Researcher: The target is 8-oxo-dGTP diphosphatase from Actinomycetota, possibly only one domain of it.
Target sequence: MSRRPSAHPRLRVRTLDSTPCPRPAVRAPAAACVDPVRRDRVDPGPYDAGVISPDAPRLIVAAAIVDHLERPRTILAARRSAPKSLAGRWEFPGGKIEAGETPQAALHRELAEELGVEVSLGDRLPGPESGWPVANGYRMHVWFARITSGVPAPLQDHDELRWLTLPEAFSVPWLEPDVPIVTALLDELSA
Starting binder: PPPRSRRLRNFLRFLREFKEHRRERRGRRPAAFSEALIYFILKYAREAGFSEEEIEIVERFLRQ

Structure prediction before any mutation:
């Protein structure tokens, strides 16, 4: 699975779709930032984030956008329109982390670019510590998120958005690496 | 029998990471996957174009 970084300017004014916006109810834990494996850089300084760690894992970030952070009942899925090899398949929206970005900043940027929304981040979906494996050696962290501003619209790399109830979670053809992640999400929410 | 495709190997690898994580998180022998969840994963595999032989492999993996 691959996600292209966006270069398009943000659009905030108008969407054709209207979706319910649930209220958040969960305190986000302090982000356990991905620490580079280089221990000799115990104090790289927060001002030096990401750019100097060539050994950092190839990390993608994505959001499980939900109606309600504490008791999610629906998740937002996005159907890819590009590239052609992925078109028609559904994913959690997100993308690659760019130089100088924290994972959270990258996720906020990607959601603004792709969907035209701002979010409050909740907990990270429990998963392998290094992230869920995806294509081409990338690993992916998935964060619960709730929309705080804007109405989601498929502005870039997607052509349809759909709110899925939990029983409907497999009603769309997810990207293959996302299937285990959807499975884990359902397992987590039904526990 | 034909060798497993790269696509099937990758799909099984993704599913294996989930099974291992689930075991670690629960701290005990995890409950088997529900029949509904197995059904949906196999339905996805058919729609994604895996062969019937490949689907059998996925099913056995999920039921282990």
């Amino acid at each position: 699975m691959s996600r292209r970084p966006s270069a398009h300017p943000r659009l905030r004014v108008r969407t054709l779709d209207s979706t319910p916006c649930p209220r958040p109810a969960v305190r986000a834990p302090a982000a356990a930032c991905v620490d580079p494996v280089r221990r000799d850089r115990v104090d790289p300084g927060p001002y030096d984030a990401g750019v100097i760690s060539p050994d950092a894992p190839r990390l993608i970030v994505a959001a499980a956008i939900v109606d309600h952070l504490e008791r999610p009942r629906t998740i937002l899925a996005a159907r890819r329109s590009a590239p052609k090899s992925l078109a028609g398949r559904w994913e959690f929206p997100g993308g690659k982390i760019e130089a100088g970005e924290t994972p959270q900043a990258a996720l906020h940027r990607e959601l603004a670019e792709e969907l035209g929304v701002e979010v409050s981040l909740g907990d990270r979906l429990p998963g392998p510590e290094s992230g869920w494996p995806v294509a081409n050696g990338y690993r992916m962290h998935v964060w619960f998120a709730r929309i705080t501003s804007g109405v989601p619209a498929p502005l870039q790399d997607h052509d349809e958005l759909r709110w899925l109830t939990l029983p409907e979670a497999f009603s769309v053809p997810w990207l293959e690496p996302d299937v285990p992640i959807v499975t884990a999400l359902l397992d987590e929410l039904s526990a | 029998p034909p060798p497993r495709s790269r696509r099937l190997r990758n799909f099984l690898r993704f599913l294996r990471e989930f099974k291992e994580h689930r075991r670690e998180r629960r701290g005990r022998r995890p409950a088997a996957f529900s029949e509904a969840l197995i059904y949906f994963i196999l339905k996805y595999a058919r729609e994604a174009g895996f062969s019937e032989e490949e689907i059998e492999i996925v099913e056995r993996f999920l039921r282990q």
Every structure and binding outcome here is computed by structure prediction; none is measured. The first variant is p.Arg25Met + p.Arg26Glu. What happens?

Modeller: Computed binding goes down, so the start remains the incumbent. Both residues sit on helix 1, but neither the start nor the variant settles into a dependable predicted position, so there are no contacts to compare. The pair removes two positive charges and adds a negative one, which may suit an acidic target patch poorly.

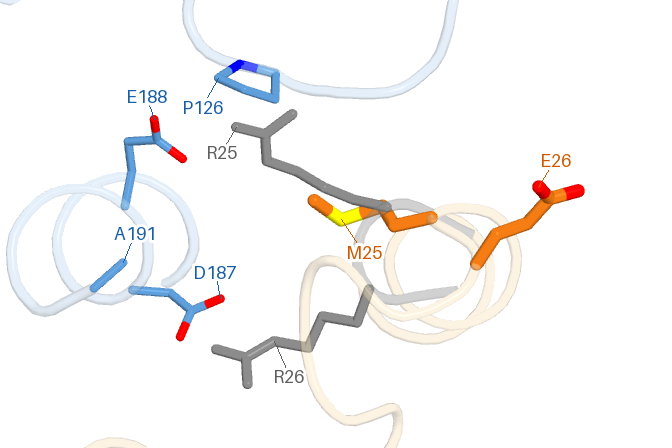
Close-up of p.Arg25Met + p.Arg26Glu, with old side chains gray, new ones orange and target residues Pro126, Asp187, Glu188 and Ala191 blue. The close-ups each come from a single predicted structure, whose polar contacts are dashed; the text counts only contacts that most of the models share.

Researcher: What does p.His21Tyr do to the start?

Modeller: Predicted affinity rises, and this variant becomes the incumbent. His21, on helix 1, has no reliable placement beforehand. Tyr21 is modelled against the target's Pro126, Gly127 and Pro128, with a side-chain hydrogen bond to the backbone of Gly127. A likely reason is that a broad aromatic ring suits this proline-rich loop.

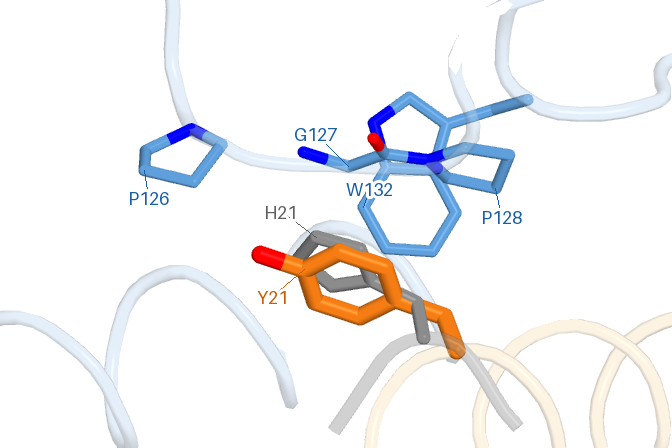
Close-up of p.His21Tyr beside target residues Pro126, Gly127, Pro128 and Trp132.

Researcher: Next is p.Glu17Asp + p.Arg26His, both on helix 1.

Modeller: Computed binding goes down by a large margin, and the incumbent stays. There, Glu17 rests against target Pro133 and forms a salt bridge with Arg139, while Arg26 pairs with Asp187. The variant has no dependable pose. Asp keeps the charge on a shorter side chain, and His is usually less positively charged than Arg, so weakened ion pairing is plausible. The two effects can't be separated.

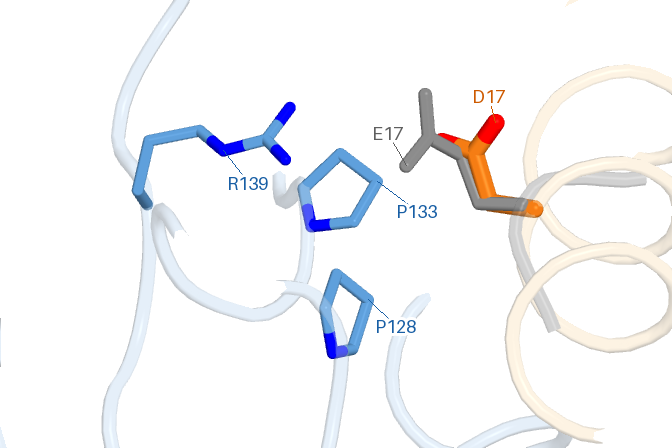
Close-up of p.Glu17Asp beside target residues Pro128, Pro133 and Arg139.

Researcher: And p.Phe11Asn + p.Phe14Gln?

Modeller: Predicted affinity falls sharply, so the incumbent is kept. These helix 1 residues both face the target: Phe11 lies against Glu176 and Val179, and Phe14 against Pro133, Val134, Glu176, Pro177 and Pro180. With Asn and Gln, the confident placement disappears. Replacing two large aromatic groups with polar ones probably costs too much nonpolar contact, though the pair doesn't show which loss matters more.

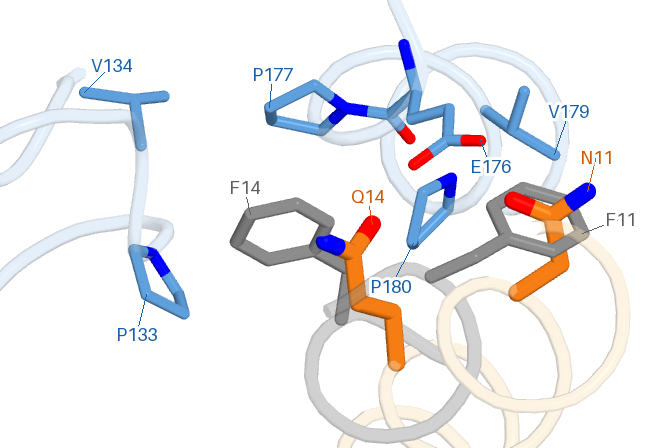
Close-up of p.Phe11Asn + p.Phe14Gln beside target residues Pro133, Val134, Glu176, Pro177, Val179 and Pro180.

Researcher: Now p.Tyr21Phe + p.Tyr44Trp, one edit on each helix.

Modeller: Computed binding goes up strongly, and the variant is the new incumbent. Phe21 keeps the contacts with target Pro126, Gly127 and Pro128 but loses the hydrogen bond to Gly127. On helix 2, Trp44 keeps its contacts with Pro173, Trp174, Glu176 and Val179 and its hydrogen bond to the Trp174 backbone, but gives up the one to Arg89. Binder Phe14 also loses Pro180. The listed contacts shrink, so they don't explain the gain, and neither edit can claim it alone.

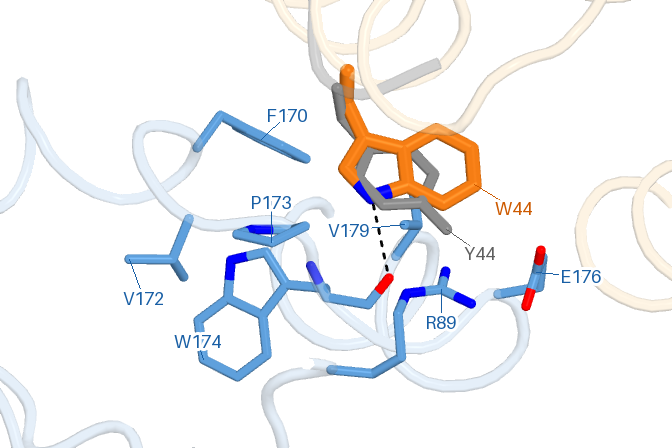
Close-up of p.Tyr44Trp beside target residues Arg89, Phe170, Val172, Pro173, Trp174, Glu176 and Val179.

Researcher: On that incumbent, what about p.Phe14Tyr + p.Phe40Gln?

Modeller: Predicted affinity rises again, and the pair is carried forward. Tyr14 keeps the target contacts of Phe14, at Pro133, Val134, Glu176 and Pro177, and regains Pro180. On helix 2, Gln40 still lies against Phe170, which binder Leu37 now reaches too. The added contacts fit the gain, but the credit is shared.

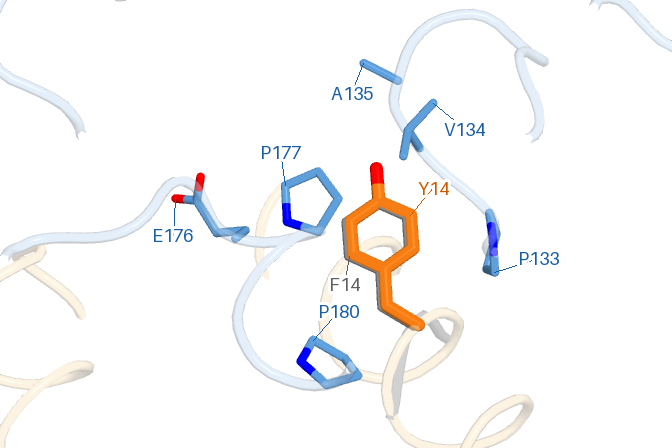
Close-up of p.Phe14Tyr beside target residues Pro133, Val134, Ala135, Glu176, Pro177 and Pro180.

Researcher: Then p.Phe11Tyr + p.Trp44Leu?

Modeller: Computed binding goes down heavily; the incumbent holds. Before the change, Phe11 covers target Glu176 and Val179, while Trp44 covers Pro173, Glu176 and Val179 and hydrogen-bonds to the Trp174 backbone. The variant loses its dependable pose. Leu can't make Trp's side-chain hydrogen bond and is smaller, a plausible cause, but Tyr11 may contribute.

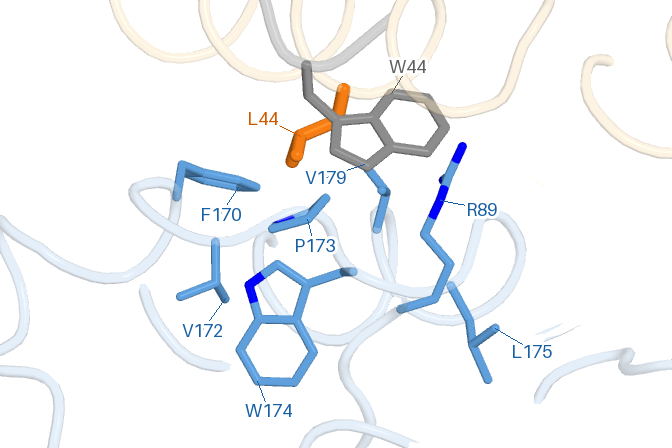
Close-up of p.Trp44Leu beside target residues Arg89, Phe170, Val172, Pro173, Trp174, Leu175 and Val179.

Researcher: What does p.Asn10Glu do by itself?

Modeller: Predicted affinity stays about level, so the incumbent is unchanged. Position 10 is on helix 1 and has no lasting target contact as either Asn or Glu, which fits the flat result.

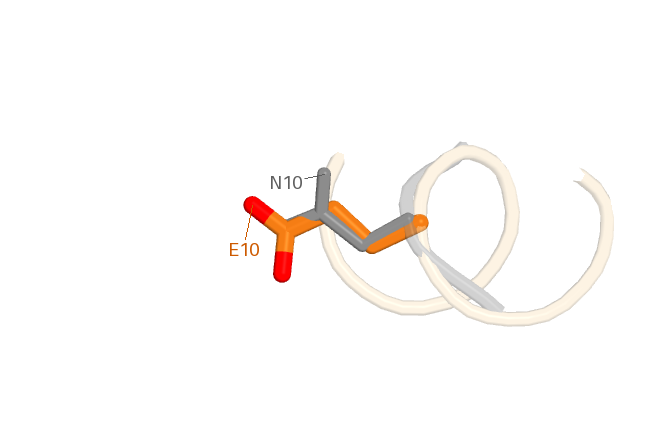
Close-up of p.Asn10Glu, with no target residue close enough to be drawn.

Researcher: And p.Asn10Glu + p.Leu37His?

Modeller: Computed binding barely moves, and the incumbent stays. Residue 10 still makes no steady contact. On helix 2, Leu37 touches target Phe170 and Thr183, whereas His37 keeps only Thr183. That lost contact has no clear predicted cost here.

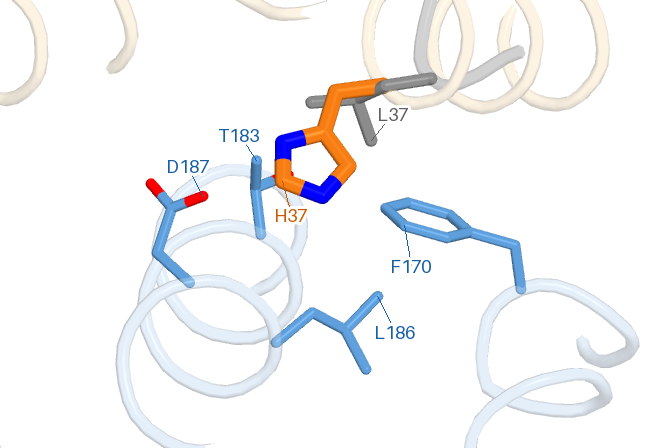
Close-up of p.Leu37His beside target residues Phe170, Thr183, Leu186 and Asp187.

Researcher: Try p.Phe18Leu + p.Glu24Arg, both on helix 1.

Modeller: Predicted affinity rises, making this the new incumbent. Leu18 retains Phe18's contacts with target Trp132, Pro180 and Thr183 but drops Ala184. Arg24, like Glu24, has no steady contact. Elsewhere, binder Phe21 gains Trp132 and Trp44 gains Trp174. A smaller nonpolar side chain may let neighbours settle better, but the edits aren't tested apart.

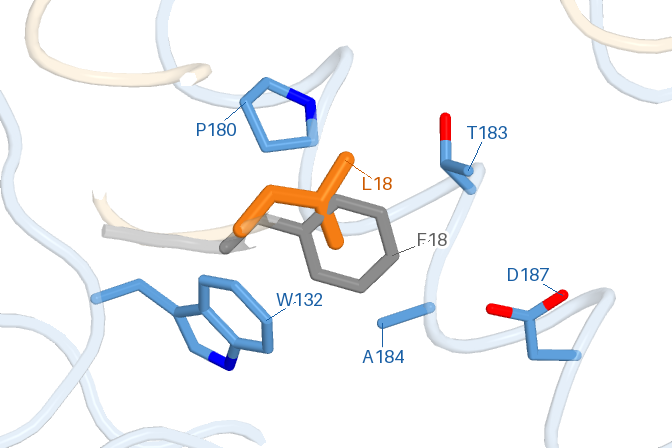
Close-up of p.Phe18Leu beside target residues Trp132, Pro180, Thr183, Ala184 and Asp187.

Researcher: Against this incumbent, how does p.Arg22Lys + p.Phe50Asp fare?

Modeller: Computed binding goes down by a wide margin, so it isn't adopted. Arg22, on helix 1, forms a salt bridge with target Asp187; Phe50, in a loop, rests against Glu176. Neither replacement has a reliable placement. Lys keeps the positive charge, whereas Asp puts a negative charge near Glu176, so repulsion there is a reasonable suspicion, not an isolated cause.

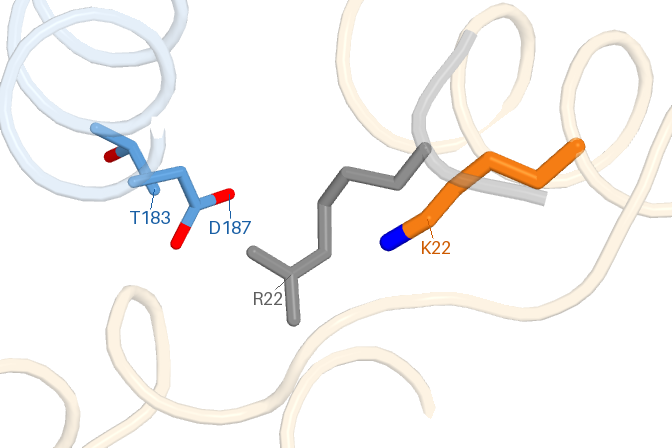
Close-up of p.Arg22Lys beside target residues Thr183 and Asp187, with the variant laid onto the earlier design's pose.

Researcher: What if Glu17 loses its charge, as p.Glu17Val?

Modeller: Predicted affinity is essentially unchanged, and the incumbent remains. Glu17 touches target Pro133 and pairs with Arg139. Val17 gives up that salt bridge but meets Pro128 as well as Pro133, and binder Leu18 gains Ala184. Added nonpolar contact may offset the lost ion pair.

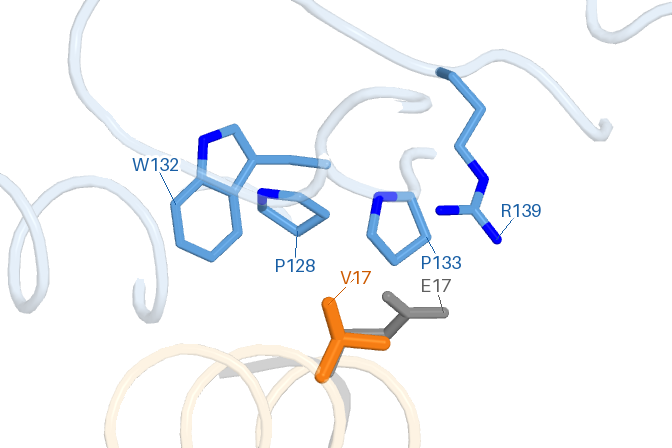
Close-up of p.Glu17Val beside target residues Pro128, Trp132, Pro133 and Arg139.

Researcher: Next, p.Arg13Tyr + p.Leu37His.

Modeller: Computed binding holds steady; nothing is carried forward. On helix 1, Arg13 only grazes target Pro133, while Tyr13 lies against it and hydrogen-bonds to Arg139. His37 keeps Leu37's contact with Thr183 and adds a hydrogen bond to Asp187. Leu18 also gains Ala184. The contacts don't explain why these additions bring no predicted gain.

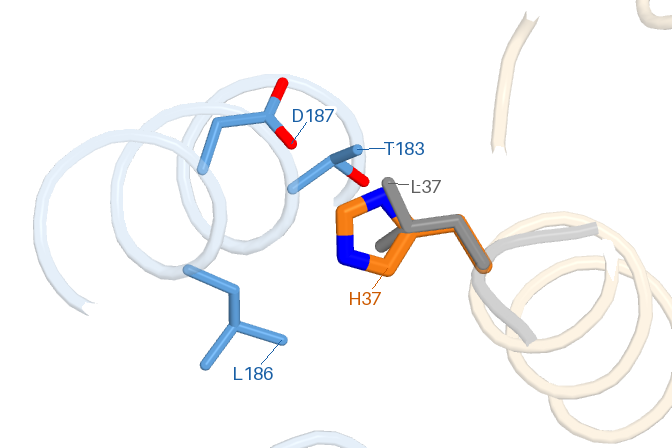
Close-up of p.Leu37His beside target residues Thr183, Leu186 and Asp187, with the old binder laid onto the new pose.

Researcher: How about p.Arg22Leu + p.Leu37Arg?

Modeller: Predicted affinity stays much the same, and the incumbent is retained. Leu22 gives up the salt bridge and has only a slight contact with target Asp187. Arg37 keeps Thr183 and adds Phe170 and Leu186, while Leu18 gains Ala184. The new contacts may compensate for the lost ion pair.

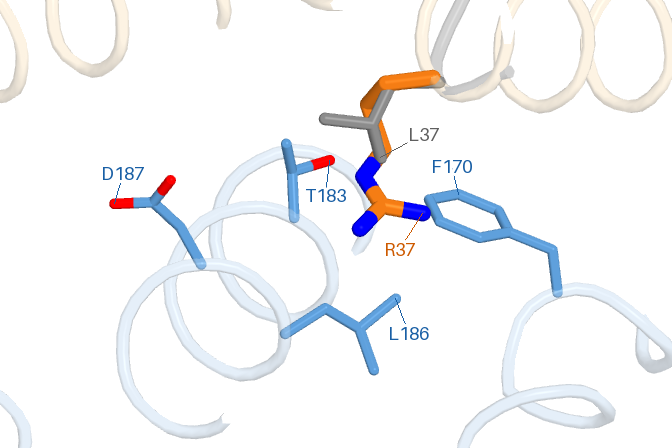
Close-up of p.Leu37Arg beside target residues Phe170, Thr183, Leu186 and Asp187.

Researcher: And p.Phe21Leu + p.Arg22Tyr?

Modeller: Computed binding goes down severely, leaving the incumbent in place. Phe21 covers target Pro126, Gly127, Pro128 and Trp132, and Arg22 pairs with Asp187. Neither new residue is placed with confidence. Losing the aromatic ring at 21 is a plausible problem, but Tyr22 changes at the same time.

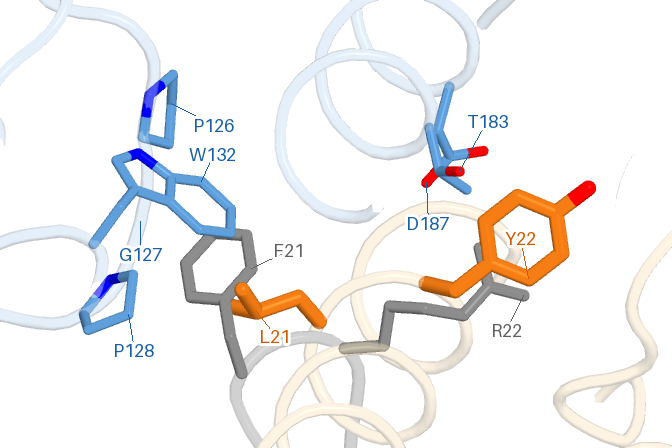
Close-up of p.Phe21Leu + p.Arg22Tyr beside target residues Pro126, Gly127, Pro128, Trp132, Thr183 and Asp187.

Researcher: Does p.Asn10Glu behave the same on this newer incumbent?

Modeller: No: predicted affinity falls steeply, and Asn10 stays. Asn10 has no steady target contact, yet the Glu10 variant loses its dependable pose. The contacts offer no explanation, and the earlier level result makes this position's effect uncertain.

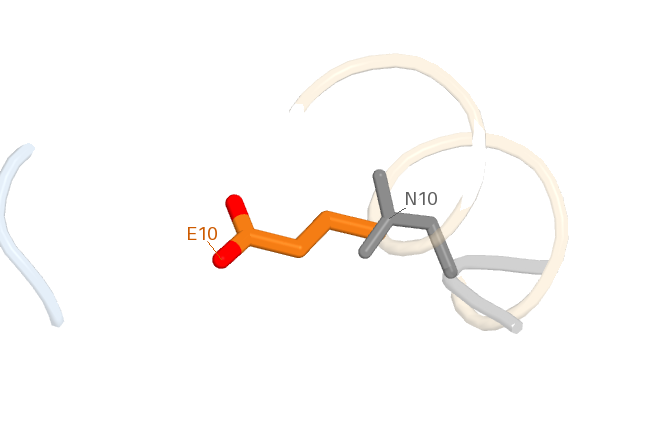
Close-up of p.Asn10Glu on the newer incumbent, with no target residue close enough to be drawn.

Researcher: And p.Arg13Tyr without a second edit?

Modeller: Computed binding is about the same, so the incumbent stands. Tyr13 again lies against target Pro133 and hydrogen-bonds to Arg139, where Arg13 has only a light touch on Pro133. These contacts appear without a clear predicted benefit.

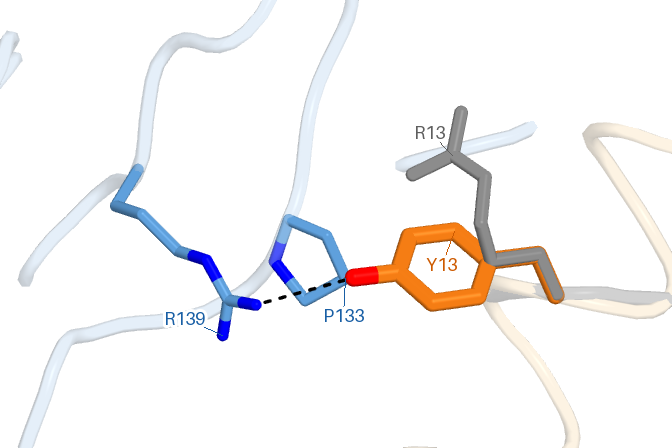
Close-up of p.Arg13Tyr beside target residues Pro133 and Arg139.

Researcher: Which design finishes as the overall best?

Modeller: It is the incumbent that took p.Phe18Leu + p.Glu24Arg, with predicted affinity far above the start's.
Final binder: PPPRSRRLRNFLRYLRELKEFRRRRRGRRPAAFSEALIYQILKWAREAGFSEEEIEIVERFLRQ

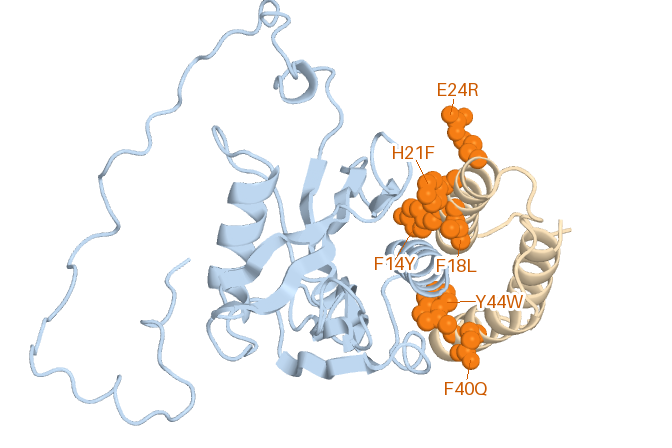
The whole final complex, with the target pale blue, the binder pale orange and the side chains that differ from the start as orange spheres.

Researcher: What does this target want from a binder?

Modeller: The predictions favor a largely nonpolar helix 1 face. Phe11 and Tyr14 cover the target's Pro133 to Val134 and Glu176 to Pro180 regions, Leu18 reaches Trp132, Pro180 and Thr183, and Phe21 covers the Pro126 to Pro128 loop. At 21, Tyr beats His on its own; Phe also does well, though alongside another edit. Avoid polar replacements at 11 and 14 together.

On helix 2, Trp44 suits Pro173, Trp174 and Val179, while Ile41 adds nonpolar contact with Phe170 and Val179. Leu at 44 looks risky, as does Asp at loop position 50 near Glu176, but both were tried only in pairs.

Positive charge suits the acidic end of the site: Arg22 pairs with Asp187 and Arg25 with Glu188. Neither pairing is proven essential, since Leu22 holds level when Arg37 accompanies it. Glu17 can likewise become Val without clear predicted loss, and positions 13 and 37 tolerate the changes tried. Position 10 calls for caution: the same edit is neutral in one background and harmful in another, so even a residue without target contacts deserves retesting as the design changes.